Nanobody variants against glucose 1-dehydrogenase

The target is glucose 1-dehydrogenase: MTGESRIFDGRAVLVTGGGTGIGRAVARAFARHGARVAVAGRTERTLKETVALIEADGGEAAALTADVTSAAEVSALVAGTVRRFGGLDVAVNNVGVFPPPAAVADITEEQWHHALDTNLTGIWLSMKYEIAHMREHGGGAVVNIASNIGAHRRAPGLGAYAASKAAVSVLTRTAALDHIRDGVRINAVSPGPVDTPMSSRPGETPEQKAARLRDELPLGRASSPEEIAAAVLHLASPAAASTVGADLVLDGAATA

The starting nanobody, numbered sequentially along its chain, is: EVQLVESGGGLVQAGGSLRLSCAASGFTFSDYGMGWYRQAPGKQRVVVASISKSGRTIYPDSVKGRFTISRDNAKNTVYLQMNSLKPEDTAVYYCAKIVNRAFGDAHWGQGTQVTVSS

Here is the predicted structure of the unmutated complex.
């Protein structure tokens, strides 16, 4: 338990979407394993909450606000991480949005662009600047948070979301091929439902959510953010040296 | 066999300067990035400067403007010029050949002690 496994001791880690949910759990897990962690996102308050949690655990972290849909802000985010920690060894690209459900013909242009800009373009811009740094500075590891809704399954009403997340899975594979000889290992994690506020339906009580997930999922529950974080840490670790271009589905067999 | 031999450490007053050297052998020096790391008692080893094979340098804010890393590929040597030293710079300083940062894969020297008295 504890921080006795310091597999990431002294390493500089950037986690986007680090203010809540999966990103927060990932940031905390890296810090418990010895990393110095930059948490990034649009909402300074929640980033500072994540930093406070890491510091309470005896770890080191910094909050860096950035909109991943802005090339200038992503460039500055990577530079700021490097200035703070002297490098960038691991990046976890976790920013995403889940738009309101709509049949394909009913998706508004605004909903479409918002989903693609945030879920796809934001991941691409993040990788662009992370890889640019890593390939000049001895390599690194990148983990993209995709989704099981995308390359692995579809659901009615989730066309924009699924298209954006499937594209992340494809882009991950291409980036992996392009940059393996640069010493940059690039993989994805594709979670199913995770126990965060995003997984609740409007007006749904916690009891109703628990019953629904018990009925709908082979596992009988959503994954915890900590379960997702464990897989991310594995993919970023030396133990995953031959895991390149993978898309690891973590959904309790929902898409088996 | 990779060998990295640090020298130049010692005791210095706050505000003073030291120049560390690292003689490297056993590999094609110009093919690899190099770095200087430090470890204070009870603390983790952290990077304070790195230089890529192409000569691009990185410094964390804590030392930027005070520390300068350089390399001489003809002499297989990497240097760290440390100016305006502070007591919090007291640590063992390690030269590193950086193999793959994704794996934490580096070769380390034995280290040289730098002590900054107040």
């Amino acid at each position: 338990m504890t921080g006795e496994s310091r597999i990431f001791d002294g390493r500089a880690v950037l986690v986007t979407g680090g203010g809540t949910g999966i990103g927060r759990a990932v940031a905390r897990a890296f810090a418990r394993h010895g990393a110095r962690v930059a948490v990034a996102g649009r909402t300074e308050r929640t980033l500072k909450e994540t930093v406070a949690l890491i510091e309470a655990d005896g770890g080191e972290a910094a909050a860096l606000t950035a909109d991943v849909t802005s090339a200038a802000e992503v460039s500055a985010l990577v530079a700021g991480t490097v200035r703070r920690f002297g490098g960038l060894d691991v990046a976890v690209n976790n920013v995403g949005v889940f738009p309101p459900p709509a049949a394909v013909a009913d998706i508004t242009e605004e909903q479409w662009h918002h989903a693609l800009d945030t879920n796809l373009t934001g991941i691409w811009l993040s990788m662009k600047y992370e890889i640019a740094h890593m390939r000049e500075h001895g390599g690194g590891a990148v983990v993209n948070i995709a989704s099981n809704i995308g390359a692995h399954r579809r659901a009615p009403g989730l066309g924009a979301y699924a298209a954006s997340k499937a594209a992340v899975s494809v882009l991950t594979r291409t980036a992996a091929l392009d940059h393996i000889r640069d010493g940059v290992r690039i993989n994805a994690v594709s979670p199913g439902p995770v126990d965060t506020p995003m997984s609740s339906r409007p007006g749904e009580t916690p009891e109703q959510k628990a019953a629904r997930l018990r009925d709908e999922l082979p596992l009988g529950r959503a994954s915890s953010p900590e379960e997702i974080a464990a897989a991310v840490l594995h993919l970023a670790s030396p133990a995953a040296a031959s895991t390149v271009g993978a898309d690891l589905v973590l959904d309790g067999a929902a898409t088996a | 066999e990779v060998q990295l031999v640090e020298s130049g450490g010692g005791l210095v007053q706050a505000g003073g300067s030291l120049r560390l050297s690292c003689a490297a052998s056993g590999f094609t020096f110009s093919d690899y990035g190099m770095g200087w790391y430090r470890q204070a008692p009870g603390k983790q080893r952290v990077v304070v400067a790195s230089i890529s094979k192409s000569g691009r340098t990185i410094y964390p804010d804590s030392v930027k403007g005070r520390f300068t890393i350089s390399r001489d590929n003809a002499k297989n040597t990497v240097y760290l010029q440390m100016n305006s030293l502070k007591p919090e710079d007291t640590a063992v300083y390690y030269c590193a050949k950086i193999v793959n940062r994704a794996f934490g894969d580096a070769h380390w020297g034995q280290g040289t002690q730098v002590t900054v008295s107040s």

All the structures and binding outcomes here come from computation, and none is a measurement.

1. We begin with I98L, in the binder's CDR3, and computed binding goes down sharply. I98 only grazes the target's G138, yet with leucine the nanobody cannot be placed reliably on the target. So light a contact does not explain the loss, though isoleucine's shape may help support the loop. The starting design remains our template, the sequence on which edits are made.

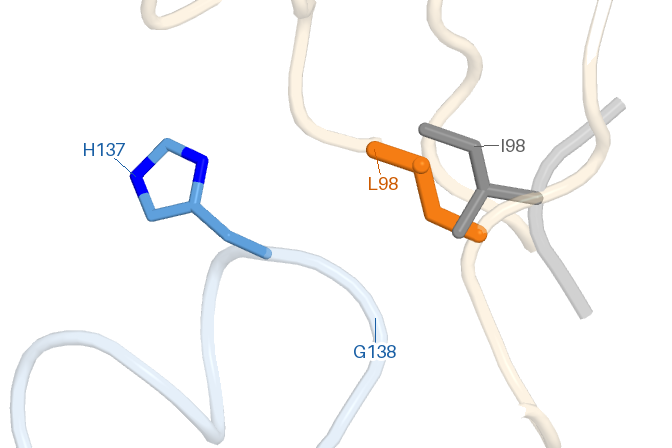
I98L near target H137 and G138, with the old side chain in gray, the new one in orange and the target's residues in blue. The close-ups each come from a single predicted structure, whose polar contacts are dashed; some don't hold up in repeat predictions, and the text doesn't count them.

2. F103Y, also in CDR3, is expected to enhance affinity. Phenylalanine lies against the target's R185, P238 and A241. Tyrosine keeps R185 and A241, leaves P238, and adds a hydrogen bond to the A241 backbone. Elsewhere, binder S52 now touches and hydrogen-bonds to target E136, while binder I58 loses target H133. A ring with a polar tip plausibly suits this partly polar patch, and the mutant becomes the template.

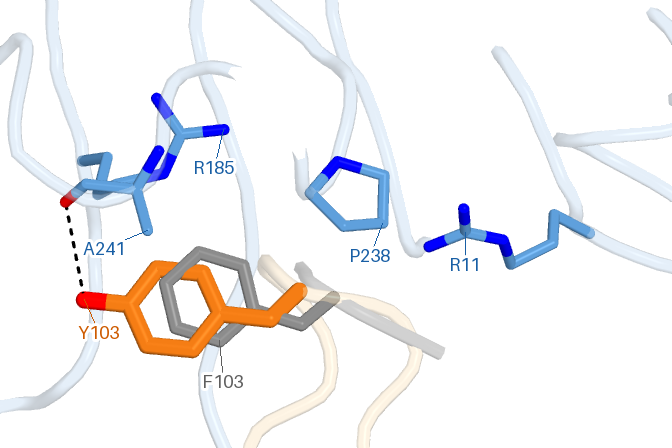
F103Y with target residues R11, R185, P238 and A241.

3. With Y103K, the mutant is expected to be a much weaker binder. The tyrosine ring rests against target R185 and A241, whereas the lysine version has no dependable binding arrangement. A likely reason is that a flexible chain cannot replace the ring's flat surface, and it also brings a positive charge toward an arginine. We keep Y103.

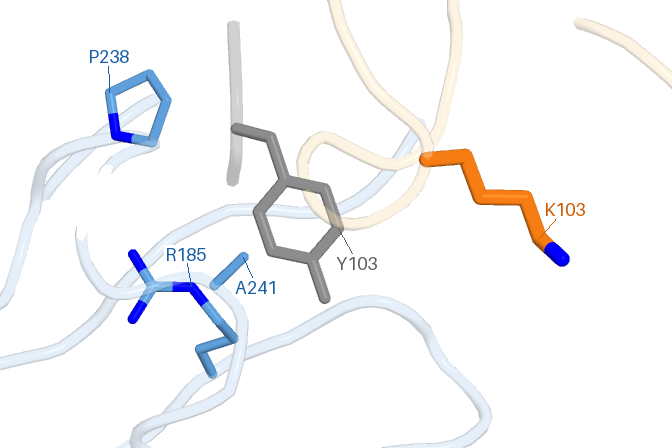
Y103K laid onto the template's pose, beside target R185, P238 and A241.

4. The CDR3 edit N100S is expected to reduce affinity. Asparagine brushes the target's G138, G139, G140 and G183, while the shorter serine skims only G138. Binder S52 also loses its hold on target E136. Glycines leave the backbone accessible, and asparagine's extra reach may help it fit that surface. N100 stays.

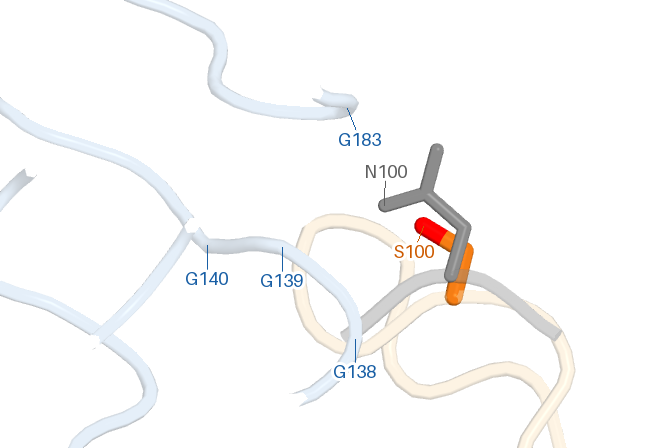
N100S alongside target glycines G138, G139, G140 and G183.

5. Turning to CDR1, we have G33V, and computed binding goes up. Glycine makes no lasting contact with the target, but valine reaches the target's H137, and binder Y103 picks up target P238. A compact nonpolar side chain probably fills space left empty beside the histidine. V33 joins Y103 in the template.

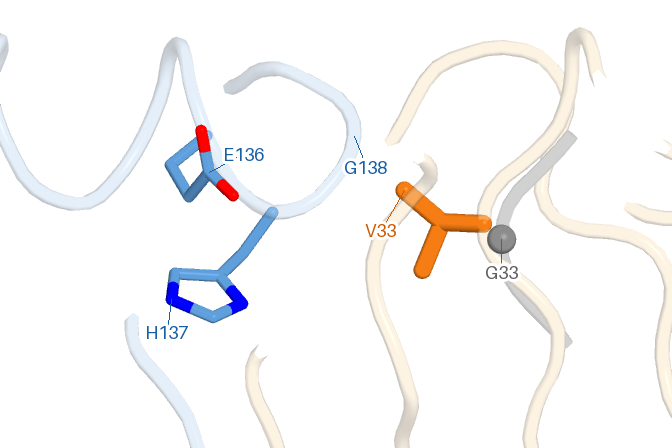
G33V next to target E136, H137 and G138.

6. I58D, in CDR2, is expected to reduce affinity greatly. Isoleucine nestles against the target's V82, G86 and H137, and with aspartate no convincing complex emerges. Burying a charge against this largely nonpolar patch would cost the side chain its surrounding water, which may account for the result. The template is unchanged.

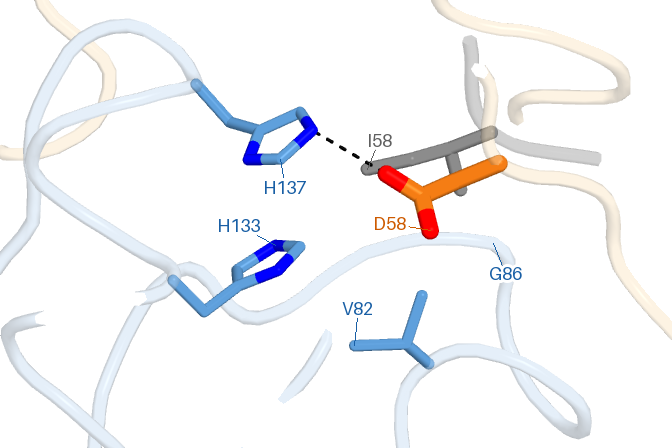
I58D among target residues V82, G86, H133 and H137.

7. Back in CDR3, R101S sends computed binding far down. Arginine forms a salt bridge with target D89, hydrogen-bonds to the backbone of target H137, and lies along target G138 and G139. Serine manages a hydrogen bond to D89 and retains a backbone-to-backbone bond with G138, but gives up the rest. Binder Q44 also loses target G10, and binder Y103 loses its bond to target A241. Both charge and length could matter, and the edit is dropped.

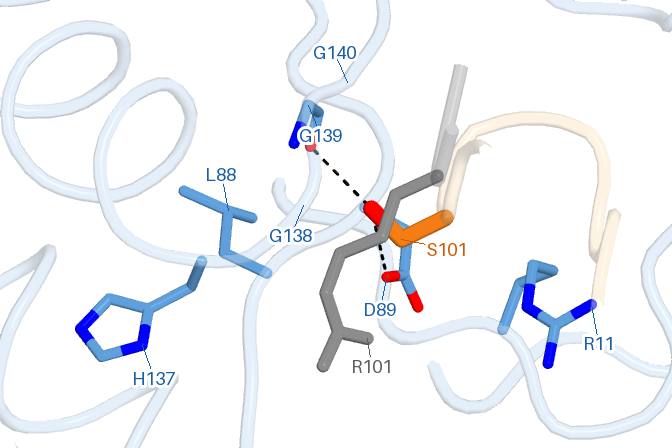
R101S with nearby target residues, including D89, H137, G138 and G139.

8. With I58V, computed binding is essentially unchanged. Valine meets the target's V82, G86 and H137 just as isoleucine does. Both side chains are nonpolar and branch at the beta carbon, next to the backbone, so isoleucine's extra carbon appears to add little. The template keeps I58.

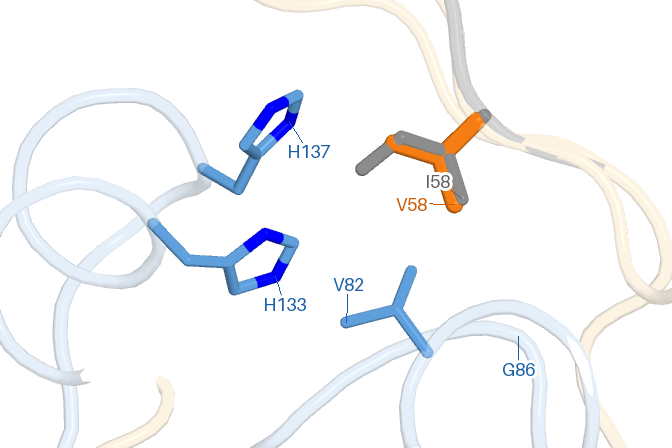
I58V beside target V82, G86, H133 and H137.

9. The R101Q mutant is expected to be a far weaker binder. Glutamine still lies along target G138 and G139 and keeps the backbone bond to G138, and its own backbone gains a hydrogen bond to target R11. However, the salt bridge to target D89 becomes an ordinary hydrogen bond, the bond to target H137 disappears, and binder Q44 loses target G10. Since this longer neutral residue suffers as serine does, the missing positive charge is the likely cause. We do not carry it forward.

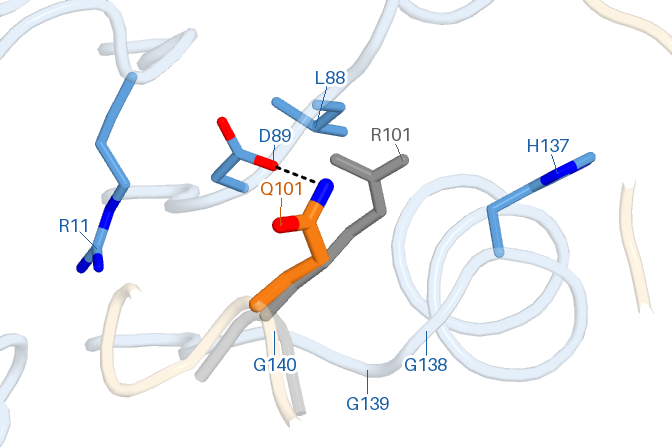
R101Q in the region of target R11, D89, H137, G138 and G139.

10. For I58L, computed binding goes down steeply. Leucine keeps the target's V82 and H137 but exchanges G86 for H133. It has the same atoms as isoleucine, with the branch one carbon farther out. Set beside the valine result, this suggests that the site is sensitive to shape and that being nonpolar is not enough. I58 stays.

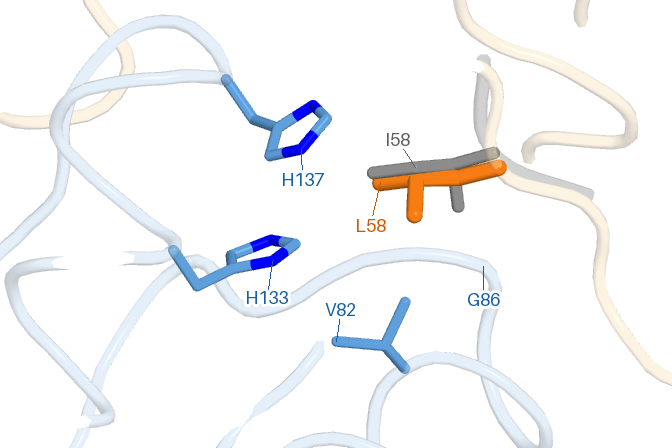
I58L with target residues V82, G86, H133 and H137.

11. R101K gives what is expected to be a stronger binder. Lysine preserves arginine's salt bridge to target D89 and its contacts with target H137, G138 and G139. The differences lie around it: binder I98 settles against target G138, binder N100 against target G183, and the backbone of binder A102 hydrogen-bonds to target R185. Binder Y103, meanwhile, loses target P238 and its hydrogen bond to target A241. The slimmer charged tip may let CDR3 seat more closely. The template now carries G33V/R101K/F103Y.

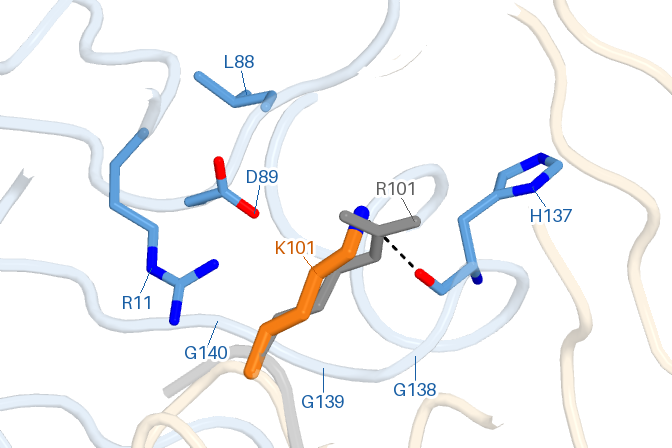
R101K near target D89 and the stretch from H137 to G140.

12. I58P is expected to reduce affinity. Proline holds on to target H137 but loses isoleucine's contacts with target V82 and G86. Its ring folds back onto the backbone, which probably limits its reach and may strain the local structure. The contacts do not explain why the penalty is milder than for leucine. We retain I58.

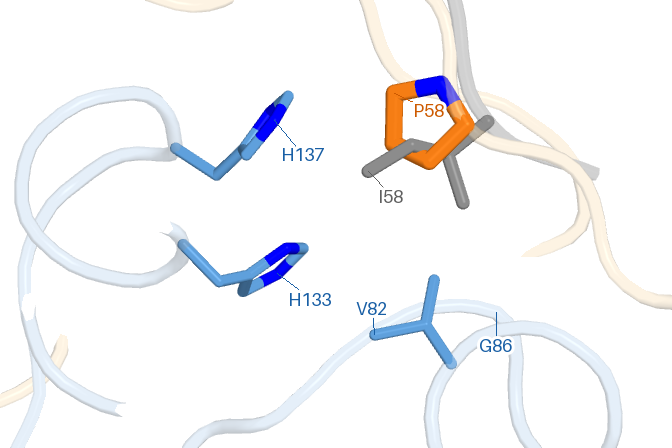
I58P shown with target V82, G86, H133 and H137.

13. With I58Y, computed binding goes down a long way. Where isoleucine fits against the target's V82, G86 and H137, the tyrosine mutant yields no trustworthy placement, so we have no new contacts to read. The ring is plausibly too bulky for a site that accommodates valine and isoleucine. The template stands.

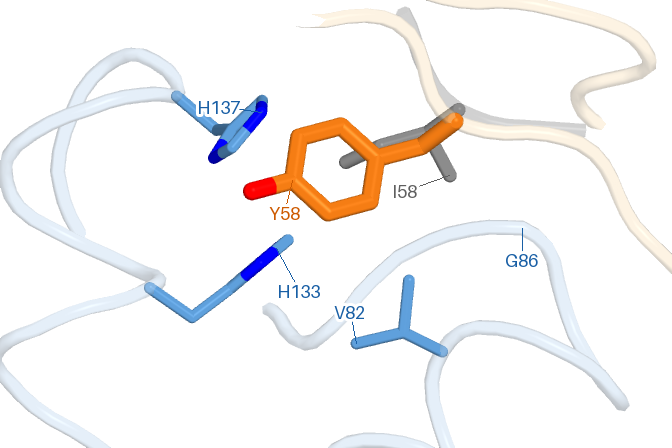
I58Y and the target's V82, G86, H133 and H137.

14. V33L, in CDR1, is expected to make a weaker binder. Leucine touches target H137 as valine does, and binder K101 gains closer contact with target D89. But the binder's S52 and S54 both lose their hydrogen bonds to target E136, and S52 no longer rests against it. The larger side chain may nudge neighboring CDR2 out of position. V33 is retained.

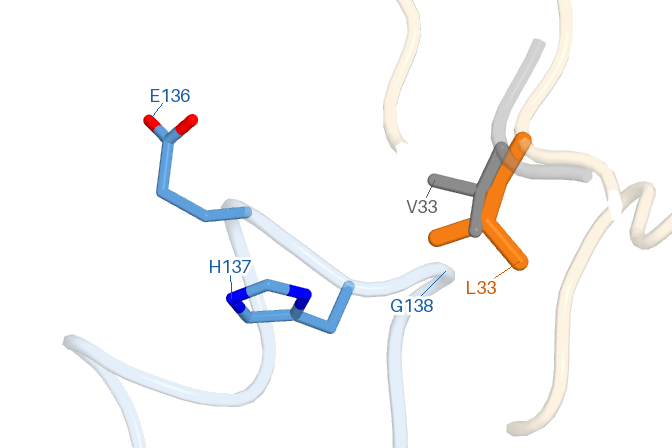
V33L beside target E136, H137 and G138.

15. R56N, in CDR2, leaves computed binding about level. Arginine leans against target E136, whereas asparagine hydrogen-bonds to it. One interaction seems to compensate for the other, which suggests that a positive charge is dispensable here despite the nearby glutamate. The template keeps R56.

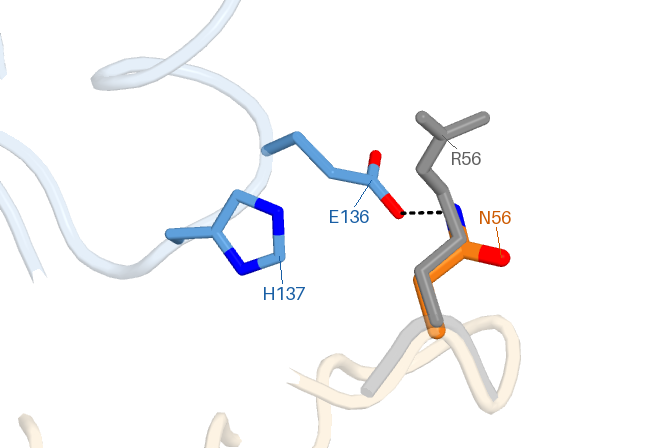
R56N next to target E136 and H137.

The best design of the series is G33V/R101K/F103Y. It is expected to be a much stronger binder than the starting nanobody, and its interface is predicted with confidence.

Its sequence is: EVQLVESGGGLVQAGGSLRLSCAASGFTFSDYVMGWYRQAPGKQRVVVASISKSGRTIYPDSVKGRFTISRDNAKNTVYLQMNSLKPEDTAVYYCAKIVNKAYGDAHWGQGTQVTVSS

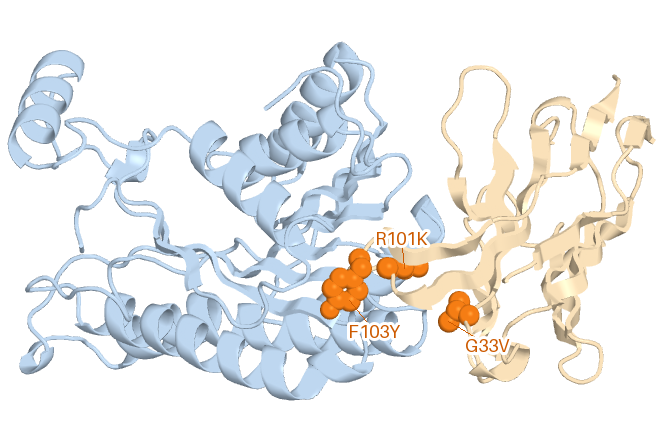
The whole final complex, with the target in pale blue, the binder in pale orange and the side chains of G33V/R101K/F103Y as orange spheres.

So what does this target want from a binder? In CDR3, the predictions favor a positive charge at position 101 to pair with target D89, with lysine ahead of arginine. They favor an aromatic ring at 103 against target R185 and A241, with tyrosine ahead of phenylalanine. Along the target's glycine-rich surface, they prefer isoleucine to leucine at binder position 98 and asparagine to serine at 100, even though those contacts can look slight.

Around target H137, the predictions favor compact, beta-branched nonpolar side chains: valine at binder position 33, and isoleucine or valine at 58, which also covers target V82 and G86. Binder S52 and S54 supply hydrogen bonds to target E136, and position 56 accepts arginine or asparagine. The binder's framework residues Q44, V46, V47, P60 and D61 complete the modelled interface, although they, like those serines and A102, are not varied here.

The edits to avoid most, judging by predicted affinity, are a neutral residue at 101, lysine at 103, leucine at 98, and aspartate, leucine or tyrosine at 58. Proline at 58, serine at 100 and leucine at 33 carry smaller but clear computed penalties.